The target is a HAD like superfamily protein from unclassified Caudoviricetes.

Target sequence: MIIKFEDLTTVQKTQQVSVYYHKVYCGKFKKGVVPTKEMVEDLIIDNGFYGGEVRAYFDYYVELGVI

Starting nanobody, numbered sequentially along the chain: DVQLVESGGGLVQAGGSLRVSCAASGRTSSNLLVGWFRQAPGKEREFVAAIQLKYEVTYYADSVKGRFTISRDSAKNTVYLQMNSLKPEDTAVYYCAARDRRRPGKYNDPSAYDYWGQGTQVTVSS

In silico complex, binder last:
């Protein structure tokens, strides 16, 4: 289930949040972690996107997956 | 200003397991991304796995997913690569590398890494 990051409210202990930016998979947090905006941005930047643009644009998507 | 030392390489039979270690010293921080790369004779250096130290987010090359696990020692600056179900194709010199996440670059791009170890040989016999 892919949603905007701003709509993310809860993460169950069995769930992992995956980060997507412009449809590019950027990584997945550990089970039960509710990521902050900074955490999401860090993963996006770790995937080679320019940090100034990423922070200014703020259009992030996440997927809640089961193990 | 970051020093990386690999250890744990060796000879192992196909189907076997081996764990290699990367000890980091110097000006380390949670802003480091630590990666493993490998290079077989006559081939380009290829990405194997990486771990982002701040959140422990991991990345894997498709060729090793499900067989290799990257992790870190919470008590010290050491990153491990557990290699299971080894194949002769995994034979290579394995390099540990680190980069500061505050600079542009992608986790699987060796040119994005500033610090490199000298490598450890892994040989998988059939």
């Amino acid at each position: 289930m892919i949603i905007k990051f701003e709509d993310l409210t809860t993460v169950q202990k069995t769930q992992q949040v995956s980060v997507y930016y412009h449809k590019v998979y950027c990584g997945k947090f550990k089970k039960g972690v509710v990521p902050t905006k900074e955490m999401v941005e860090d993963l996006i930047i770790d995937n080679g996107f320019y940090g100034g643009e990423v922070r200014a644009y703020f259009d992030y998507y996440v997927e809640l997956g089961v193990i | 200003d970051v020093q990386l030392v690999e250890s744990g390489g060796g000879l192992v039979q196909a189907g076997g397991s081996l764990r290699v270690s990367c000890a980091a010293s110097g000006r380390t921080s949670s802003n480091l991304l630590v990666g493993w790369f490998r290079q077989a004779p006559g081939k380009e250096r290829e990405f194997v796995a990486a771990i982002q130290l701040k959140y422990e987010v991991t990345y894997y090359a498709d060729s090793v997913k499900g067989r290799f696990t990257i992790s870190r020692d919470s008590a010290k600056n050491t990153v491990y690569l557990q290699m299971n179900s080894l194949k002769p194709e995994d034979t290579a010199v394995y390099y540990c590398a680190a980069r500061d996440r505050r600079r542009p670059g992608k986790y699987n791009d060796p040119s994005a890494y500033d610090y490199w170890g000298q490598g450890t040989q892994v040989t998988v016999s059939s």

All structures here are predicted, and every effect on binding is a judgment calculated from the modelled interface, not a measurement.

## Step 1: Tyr59 and Lys106

What does Tyr59Leu + Lys106Tyr do to the starting binder? The calculation strongly disfavors it. In CDR2, Tyr59 lies against the target's Cys26 and Gly27 and hydrogen-bonds to the Cys26 backbone, while Lys106 in CDR3 rests on target Asn47. The variant cannot be placed reliably. Leucine lacks tyrosine's ring and hydroxyl, but either change could be responsible.

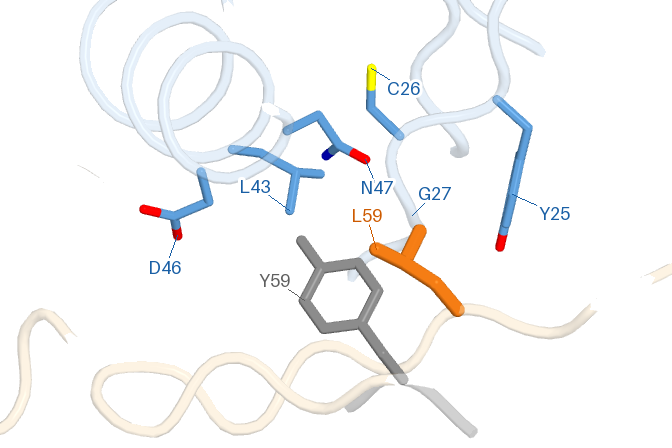
Tyr59Leu near target Cys26, Gly27 and Asn47, with the old side chain gray, the new one orange and the target's residues blue. The close-ups each come from a single predicted structure, whose polar contacts are dashed; some don't hold up in repeat predictions, and the text doesn't count them.

## Step 2: Val57 and Arg101

How does Val57Ile + Arg101Tyr fare? It is disfavored, and its position on the target becomes uncertain. Val57 in CDR2 sits against the target's Lys28, Phe29 and Leu43, and Arg101 in CDR3 forms salt bridges with Asp42 and Asp46 on a target helix. Losing that positive charge is a plausible cause, though the larger isoleucine may also contribute.

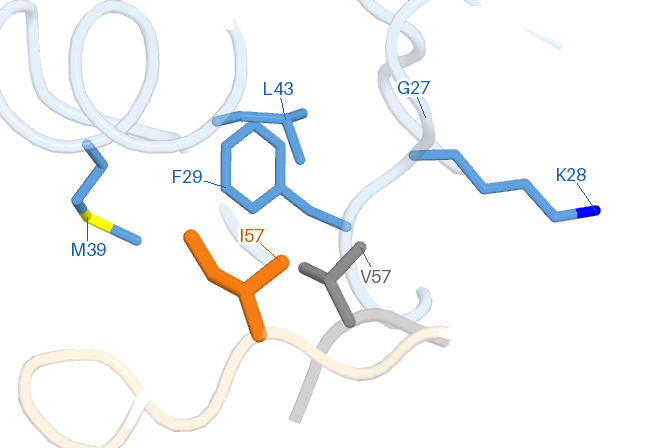
Val57Ile beside target Lys28, Phe29 and Leu43.

## Step 3: Lys106

What about Lys106Leu alone? The calculation disfavors it. Lysine leans on the target's Asn47, whereas the leucine variant finds no dependable binding position. A branched, uncharged side chain may be a poor substitute so close to the target's acidic helix.

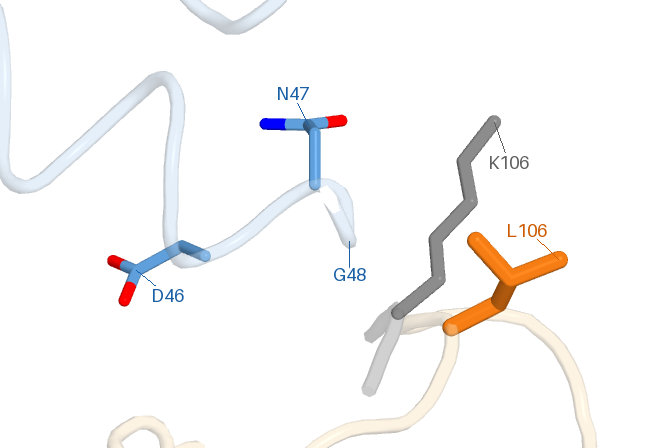
Lys106Leu near target Asp46, Asn47 and Gly48.

## Step 4: Glu56

What follows from the charge reversal Glu56Lys? It is disfavored. Glu56 in CDR2 forms a salt bridge with Lys30 in a target loop, and the modelled complex becomes unreliable after the swap. An attraction has probably turned into a repulsion between two lysines.

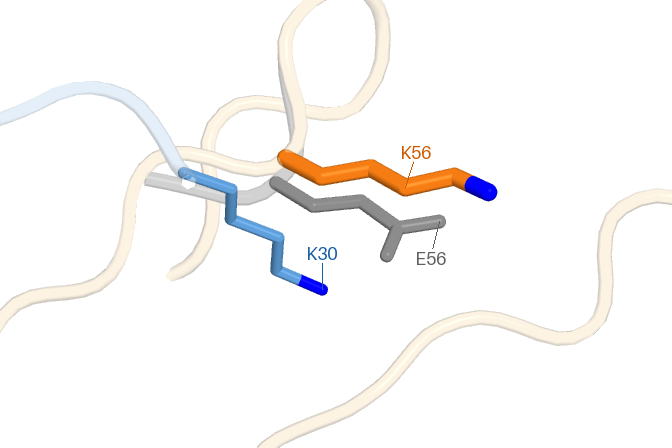
Glu56Lys beside target Lys30.

## Step 5: Arg102

Does Arg102Asn in CDR3 make a difference? It is strongly favored by the calculation and becomes the current lead. Neither side chain holds a steady contact with the target here. Elsewhere, binder Arg99 gains a salt bridge to target Asp46 and binder Pro104 settles against target Tyr50, while binder Lys54 loses its bridge to target Asp42. The benefit seems indirect, perhaps because removing one of three consecutive arginines lets the loop sit differently.

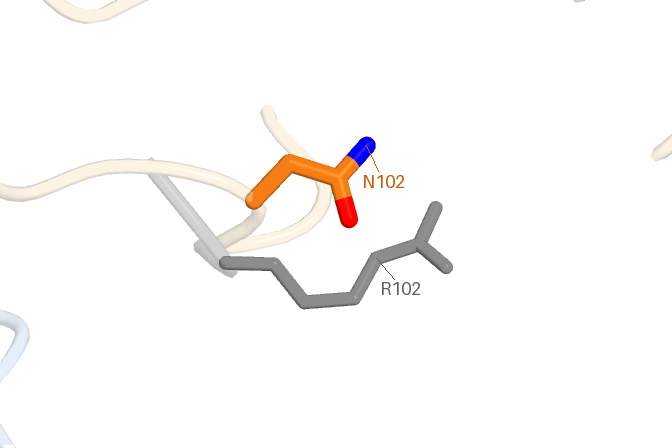
Arg102Asn, with no target residue close enough to be drawn.

## Step 6: Arg101

Where does Arg101Val leave the current lead? The variant is heavily disfavored. Arginine lies along the target's Asp46 and pairs with its charge, but the short, neutral valine only grazes it. Binder Arg99 also loses its bridge to Asp46, and binder Pro104 and Lys106 lose their contacts. New ones from CDR2 residues Gln52, Lys54 and Val57 apparently cannot make up for this loosening of CDR3.

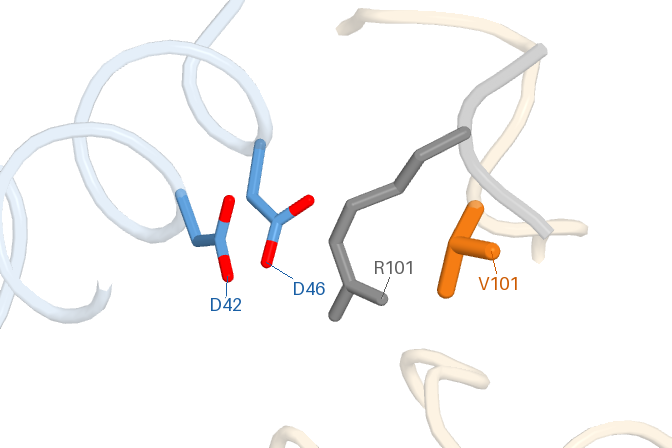
Arg101Val beside target Asp42 and Asp46.

## Step 7: Leu33 and Lys106

What comes of Leu33Arg + Lys106Thr? The calculation disfavors the pair by a wide margin. In CDR1, Arg33 forms a salt bridge with the target's Asp46, which leucine only brushed, and binder Arg99 gains a hydrogen bond to that residue's backbone. However, binder Arg101 loses its own bridge to Asp46, and Pro104 leaves target Tyr50. Thr106 hardly reaches target Asn47, where lysine rested.

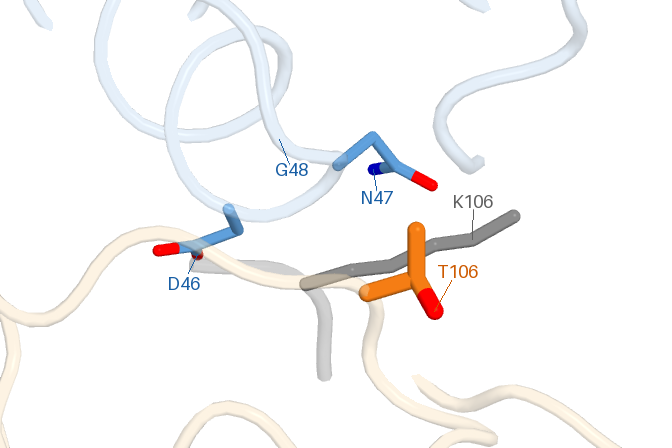
Lys106Thr near target Asp46, Asn47 and Gly48.

## Step 8: Lys106

And Lys106Thr by itself? It is strongly disfavored. The current lead has lysine against the target's Asn47, and with threonine no trustworthy arrangement emerges. In this background the lysine's reach or charge seems to matter, and its loss could account for the previous result.

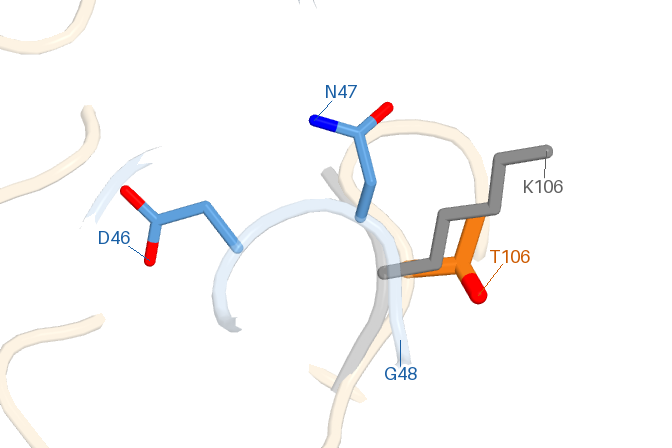
Lys106Thr alone, near target Asp46, Asn47 and Gly48.

## Step 9: Ser111 and Asp114

What is the effect of Ser111Asn + Asp114Thr in CDR3? The calculation favors it, and both changes enter the current lead. Neither position contacts the target consistently, before or after, although binder Arg101 now lies against target Ile45. Removing a negative charge might suit an acidic target surface, but the contacts do not establish a cause.

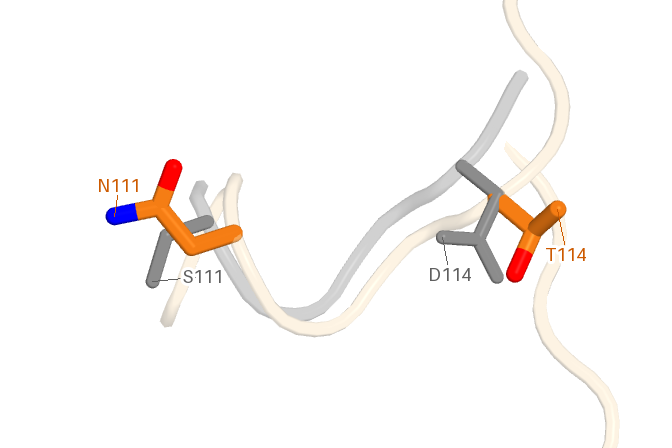
Ser111Asn + Asp114Thr, with no target residue close enough to be drawn.

## Step 10: Leu33, Tyr55, Tyr59 and Pro104

How is Leu33Asp + Tyr55Ala + Tyr59Trp + Pro104Ala judged? The set is disfavored. Asp33 puts a negative charge beside the target's Asp46, where leucine made a neutral contact. Tyr55 in CDR2 covers target Phe29, Met39 and Asp42 and hydrogen-bonds to the last, but alanine keeps only Phe29.

Trp59 retains the bond to the target's Cys26 backbone while shifting its bulk toward Leu43 and Asp46, and Ala104 gives up target Tyr50. Binder Arg101 moves its salt bridge from Asp46 to Asp42. Charge repulsion and lost packing are both likely costs, though neither is isolated.

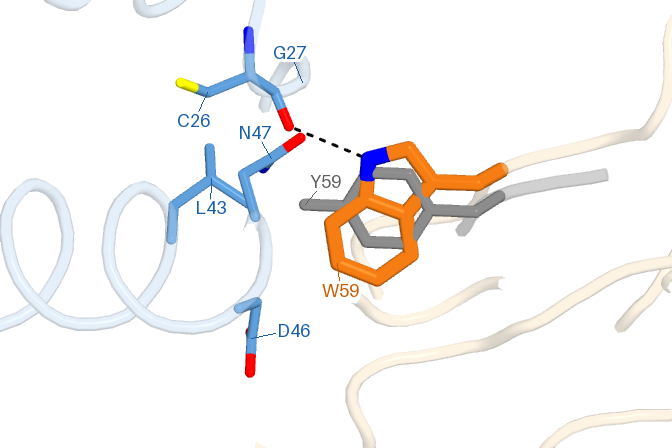
Tyr59Trp among target Cys26, Gly27, Leu43 and Asp46.

## Step 11: Tyr59 and Pro104

What happens with Tyr59Ser + Pro104Val? It is sharply disfavored by the calculation, and the binder's placement becomes doubtful. Serine is probably too short to reproduce Tyr59's contacts with the target's Cys26 and Gly27. Valine removes the proline that sat on target Tyr50 and may have stiffened CDR3. Either loss could matter.

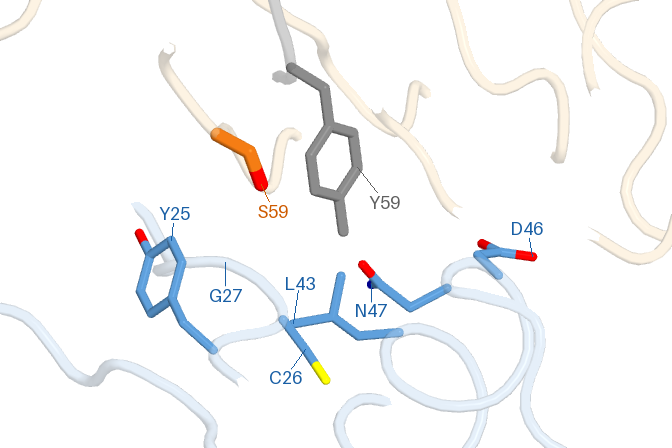
Tyr59Ser near target Cys26, Gly27 and Asn47.

## Step 12: Leu33, Gln52, Lys106 and Asn108

What does Leu33Arg + Gln52Val + Lys106Thr + Asn108Ser bring? This combination is favored, and all four changes pass into the current lead. Where leucine simply touched the target's Asp46, Arg33 bridges both Asp42 and Asp46. Binder Arg101 leaves Ile45 and Asp46 and gains a salt bridge to target Glu38, so the arginines now spread along the acidic helix. Binder Tyr59 adds a hydrogen bond to target Asn47, and Arg99 adds one to the Asp46 backbone.

Thr106 keeps the contact with Asn47, position 52 still only skims the target, and position 108 has no steady contact. Two of these changes were disfavored together in step 7, so their effect appears to depend on the surrounding sequence. No single change can take the credit.

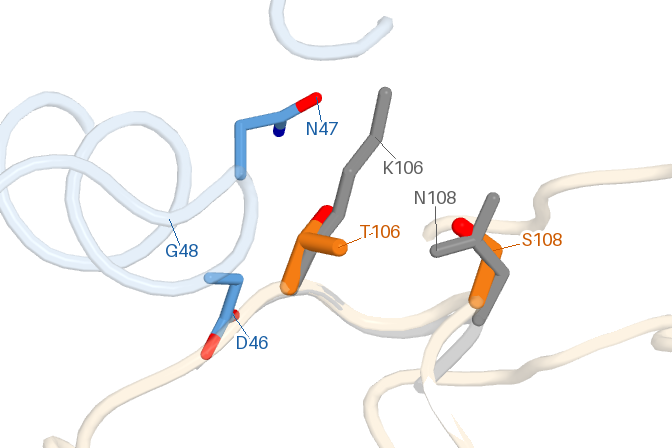
Lys106Thr + Asn108Ser, with target Asp46, Asn47 and Gly48.

## Step 13: Arg33 and Gly105

How does the current lead respond to Arg33Gly + Gly105Ala? The result is strongly disfavored, with no well-defined complex. Glycine cannot supply Arg33's salt bridges to the target's Asp42 and Asp46. Gly105 in CDR3 passes close to target Ile45, Asp46 and Gly48, where even an added methyl group might be awkward.

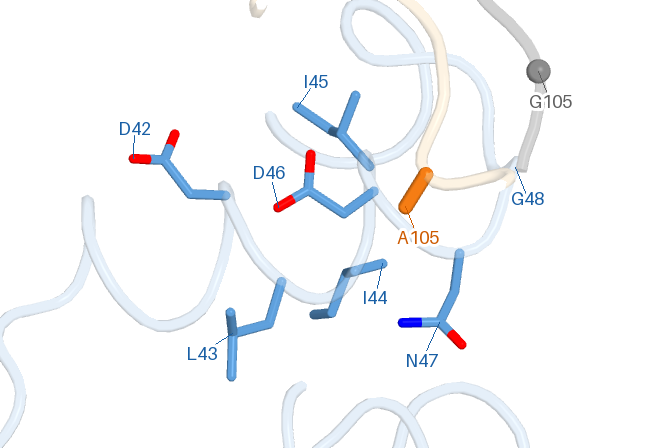
Gly105Ala laid onto the earlier design's pose, near target Ile45, Asp46 and Gly48.

## Step 14: Val52, Tyr55, Asn102 and Arg103

What is the verdict on Val52Ala + Tyr55Pro + Asn102Gln + Arg103Ser? The calculation heavily disfavors it and cannot seat the binder with any certainty. Proline removes Tyr55's ring from the target's Phe29, Met39 and Asp42. Asn102 by now hydrogen-bonds to target Asp42 and Arg55, a geometry the longer glutamine may not match. Val52 and Arg103 had only marginal contacts, so the other two changes are the likelier causes.

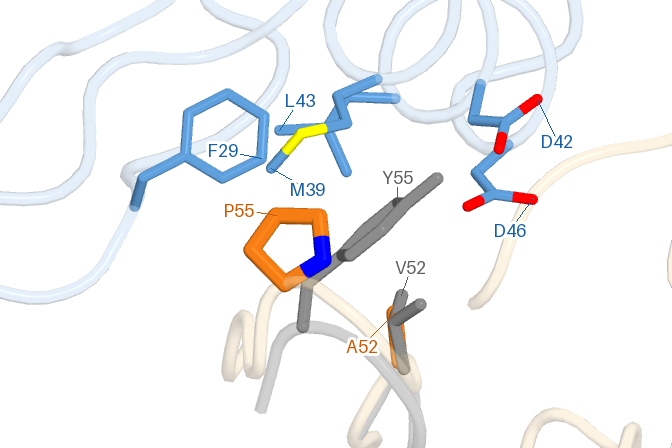
Tyr55Pro + Val52Ala laid onto the earlier design's pose, near target Phe29, Met39, Asp42 and Leu43.

## Step 15: Arg101

What does Arg101Phe do? It is disfavored by a large margin. The ring lies against the target's Asp42, Ile45 and Asp46, but arginine's salt bridges to Glu38 and Asp42 disappear. Binder Asn102 also loses its hydrogen bond to Asp42, while Thr106 gains one to the Asp46 backbone. Together with the valine result, this suggests that bulk cannot replace positive charge here.

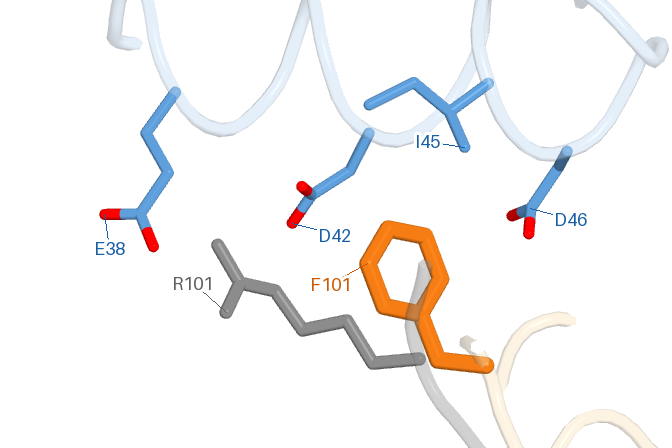
Arg101Phe among target Glu38, Asp42, Ile45 and Asp46.

## Step 16: Ser30

Does Ser30Asp in CDR1 shift anything? The calculation is essentially indifferent, and the current lead keeps its serine. Neither residue has a lasting contact with the target, so the added charge is probably too far away to matter.

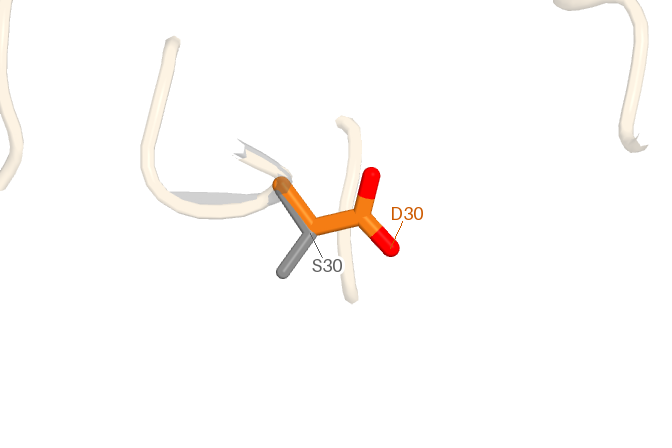
Ser30Asp, with no target residue close enough to be drawn.

## Step 17: Thr106 and Tyr107

How does Thr106Tyr + Tyr107Gln turn out? It is strongly disfavored. Position 106 still rests on the target's Asn47, but Gln107 loses both Tyr107's contact with Asn47 and its backbone-to-backbone hydrogen bond with Asp46. Three more links go: binder Arg33 and Asn102 to target Asp42, and binder Tyr59 to Asn47. The ring at 107 may help position the loop, though the larger residue at 106 could also disturb it.

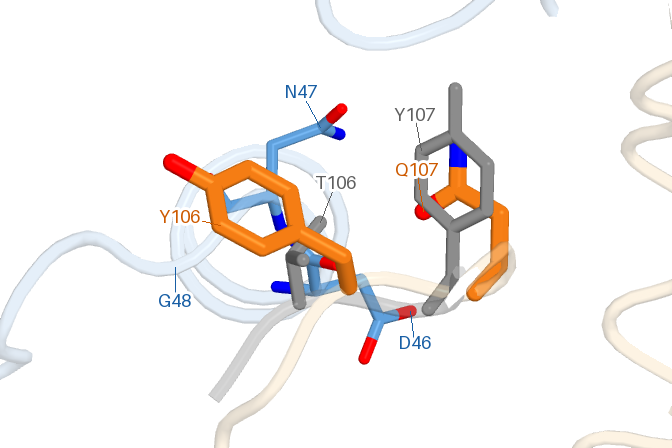
Thr106Tyr + Tyr107Gln near target Asp46, Asn47 and Gly48.

## Step 18: Gly105

What results from Gly105Asn? The calculation strongly disfavors it, and the docking becomes unreliable. Glycine only lightly touches the target's Ile45, Asp46 and Gly48. An asparagine side chain may crowd that spot, or CDR3 may need a backbone shape that glycine adopts more easily.

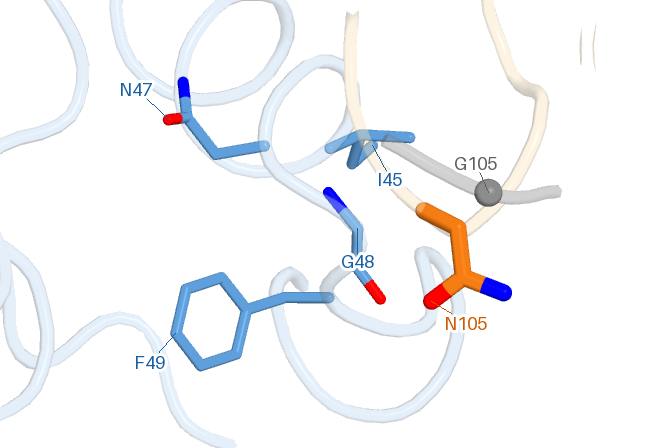
Gly105Asn laid onto the earlier design's pose, near target Ile45, Asn47 and Gly48.

## What this target wants

The best design overall comes from step 12 and carries Leu33Arg + Gln52Val + Arg102Asn + Lys106Thr + Asn108Ser + Ser111Asn + Asp114Thr. The calculation strongly favors it over the start and models its interface with confidence.

Final sequence: DVQLVESGGGLVQAGGSLRVSCAASGRTSSNLRVGWFRQAPGKEREFVAAIVLKYEVTYYADSVKGRFTISRDSAKNTVYLQMNSLKPEDTAVYYCAARDRNRPGTYSDPNAYTYWGQGTQVTVSS

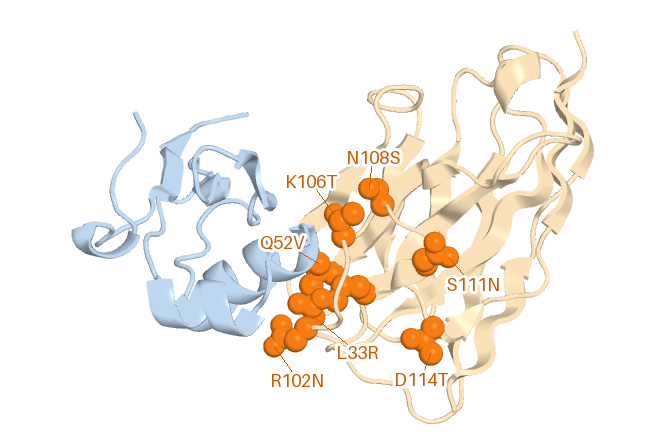
The final complex, with the target pale blue, the binder pale orange and side chains that differ from the start as orange spheres.

The predictions favor positive charge along the target's acidic helix, with binder Arg33, Arg99 and Arg101 sharing Glu38, Asp42 and Asp46. Beside them, a small polar asparagine at binder position 102 is preferred to another arginine, and it hydrogen-bonds to target Asp42 and Arg55.

In CDR2, the favored design keeps Tyr55 and Val57 against the hydrophobic patch around target Phe29, an acidic Glu56 opposite target Lys30, and Tyr59 linking the target's Cys26 strand to Asn47. In CDR3 it keeps a glycine at 105, with Thr106 and Tyr107 against Asn47. Threonine at 106 is favored only in combination, and the tyrosines were never changed alone, so their individual weight is less certain.

The predictions argue against a neutral residue at binder position 101, a positive one at 56, a side chain at 105 and, more tentatively, an acid at 33 or replacing any of the three contacting tyrosines.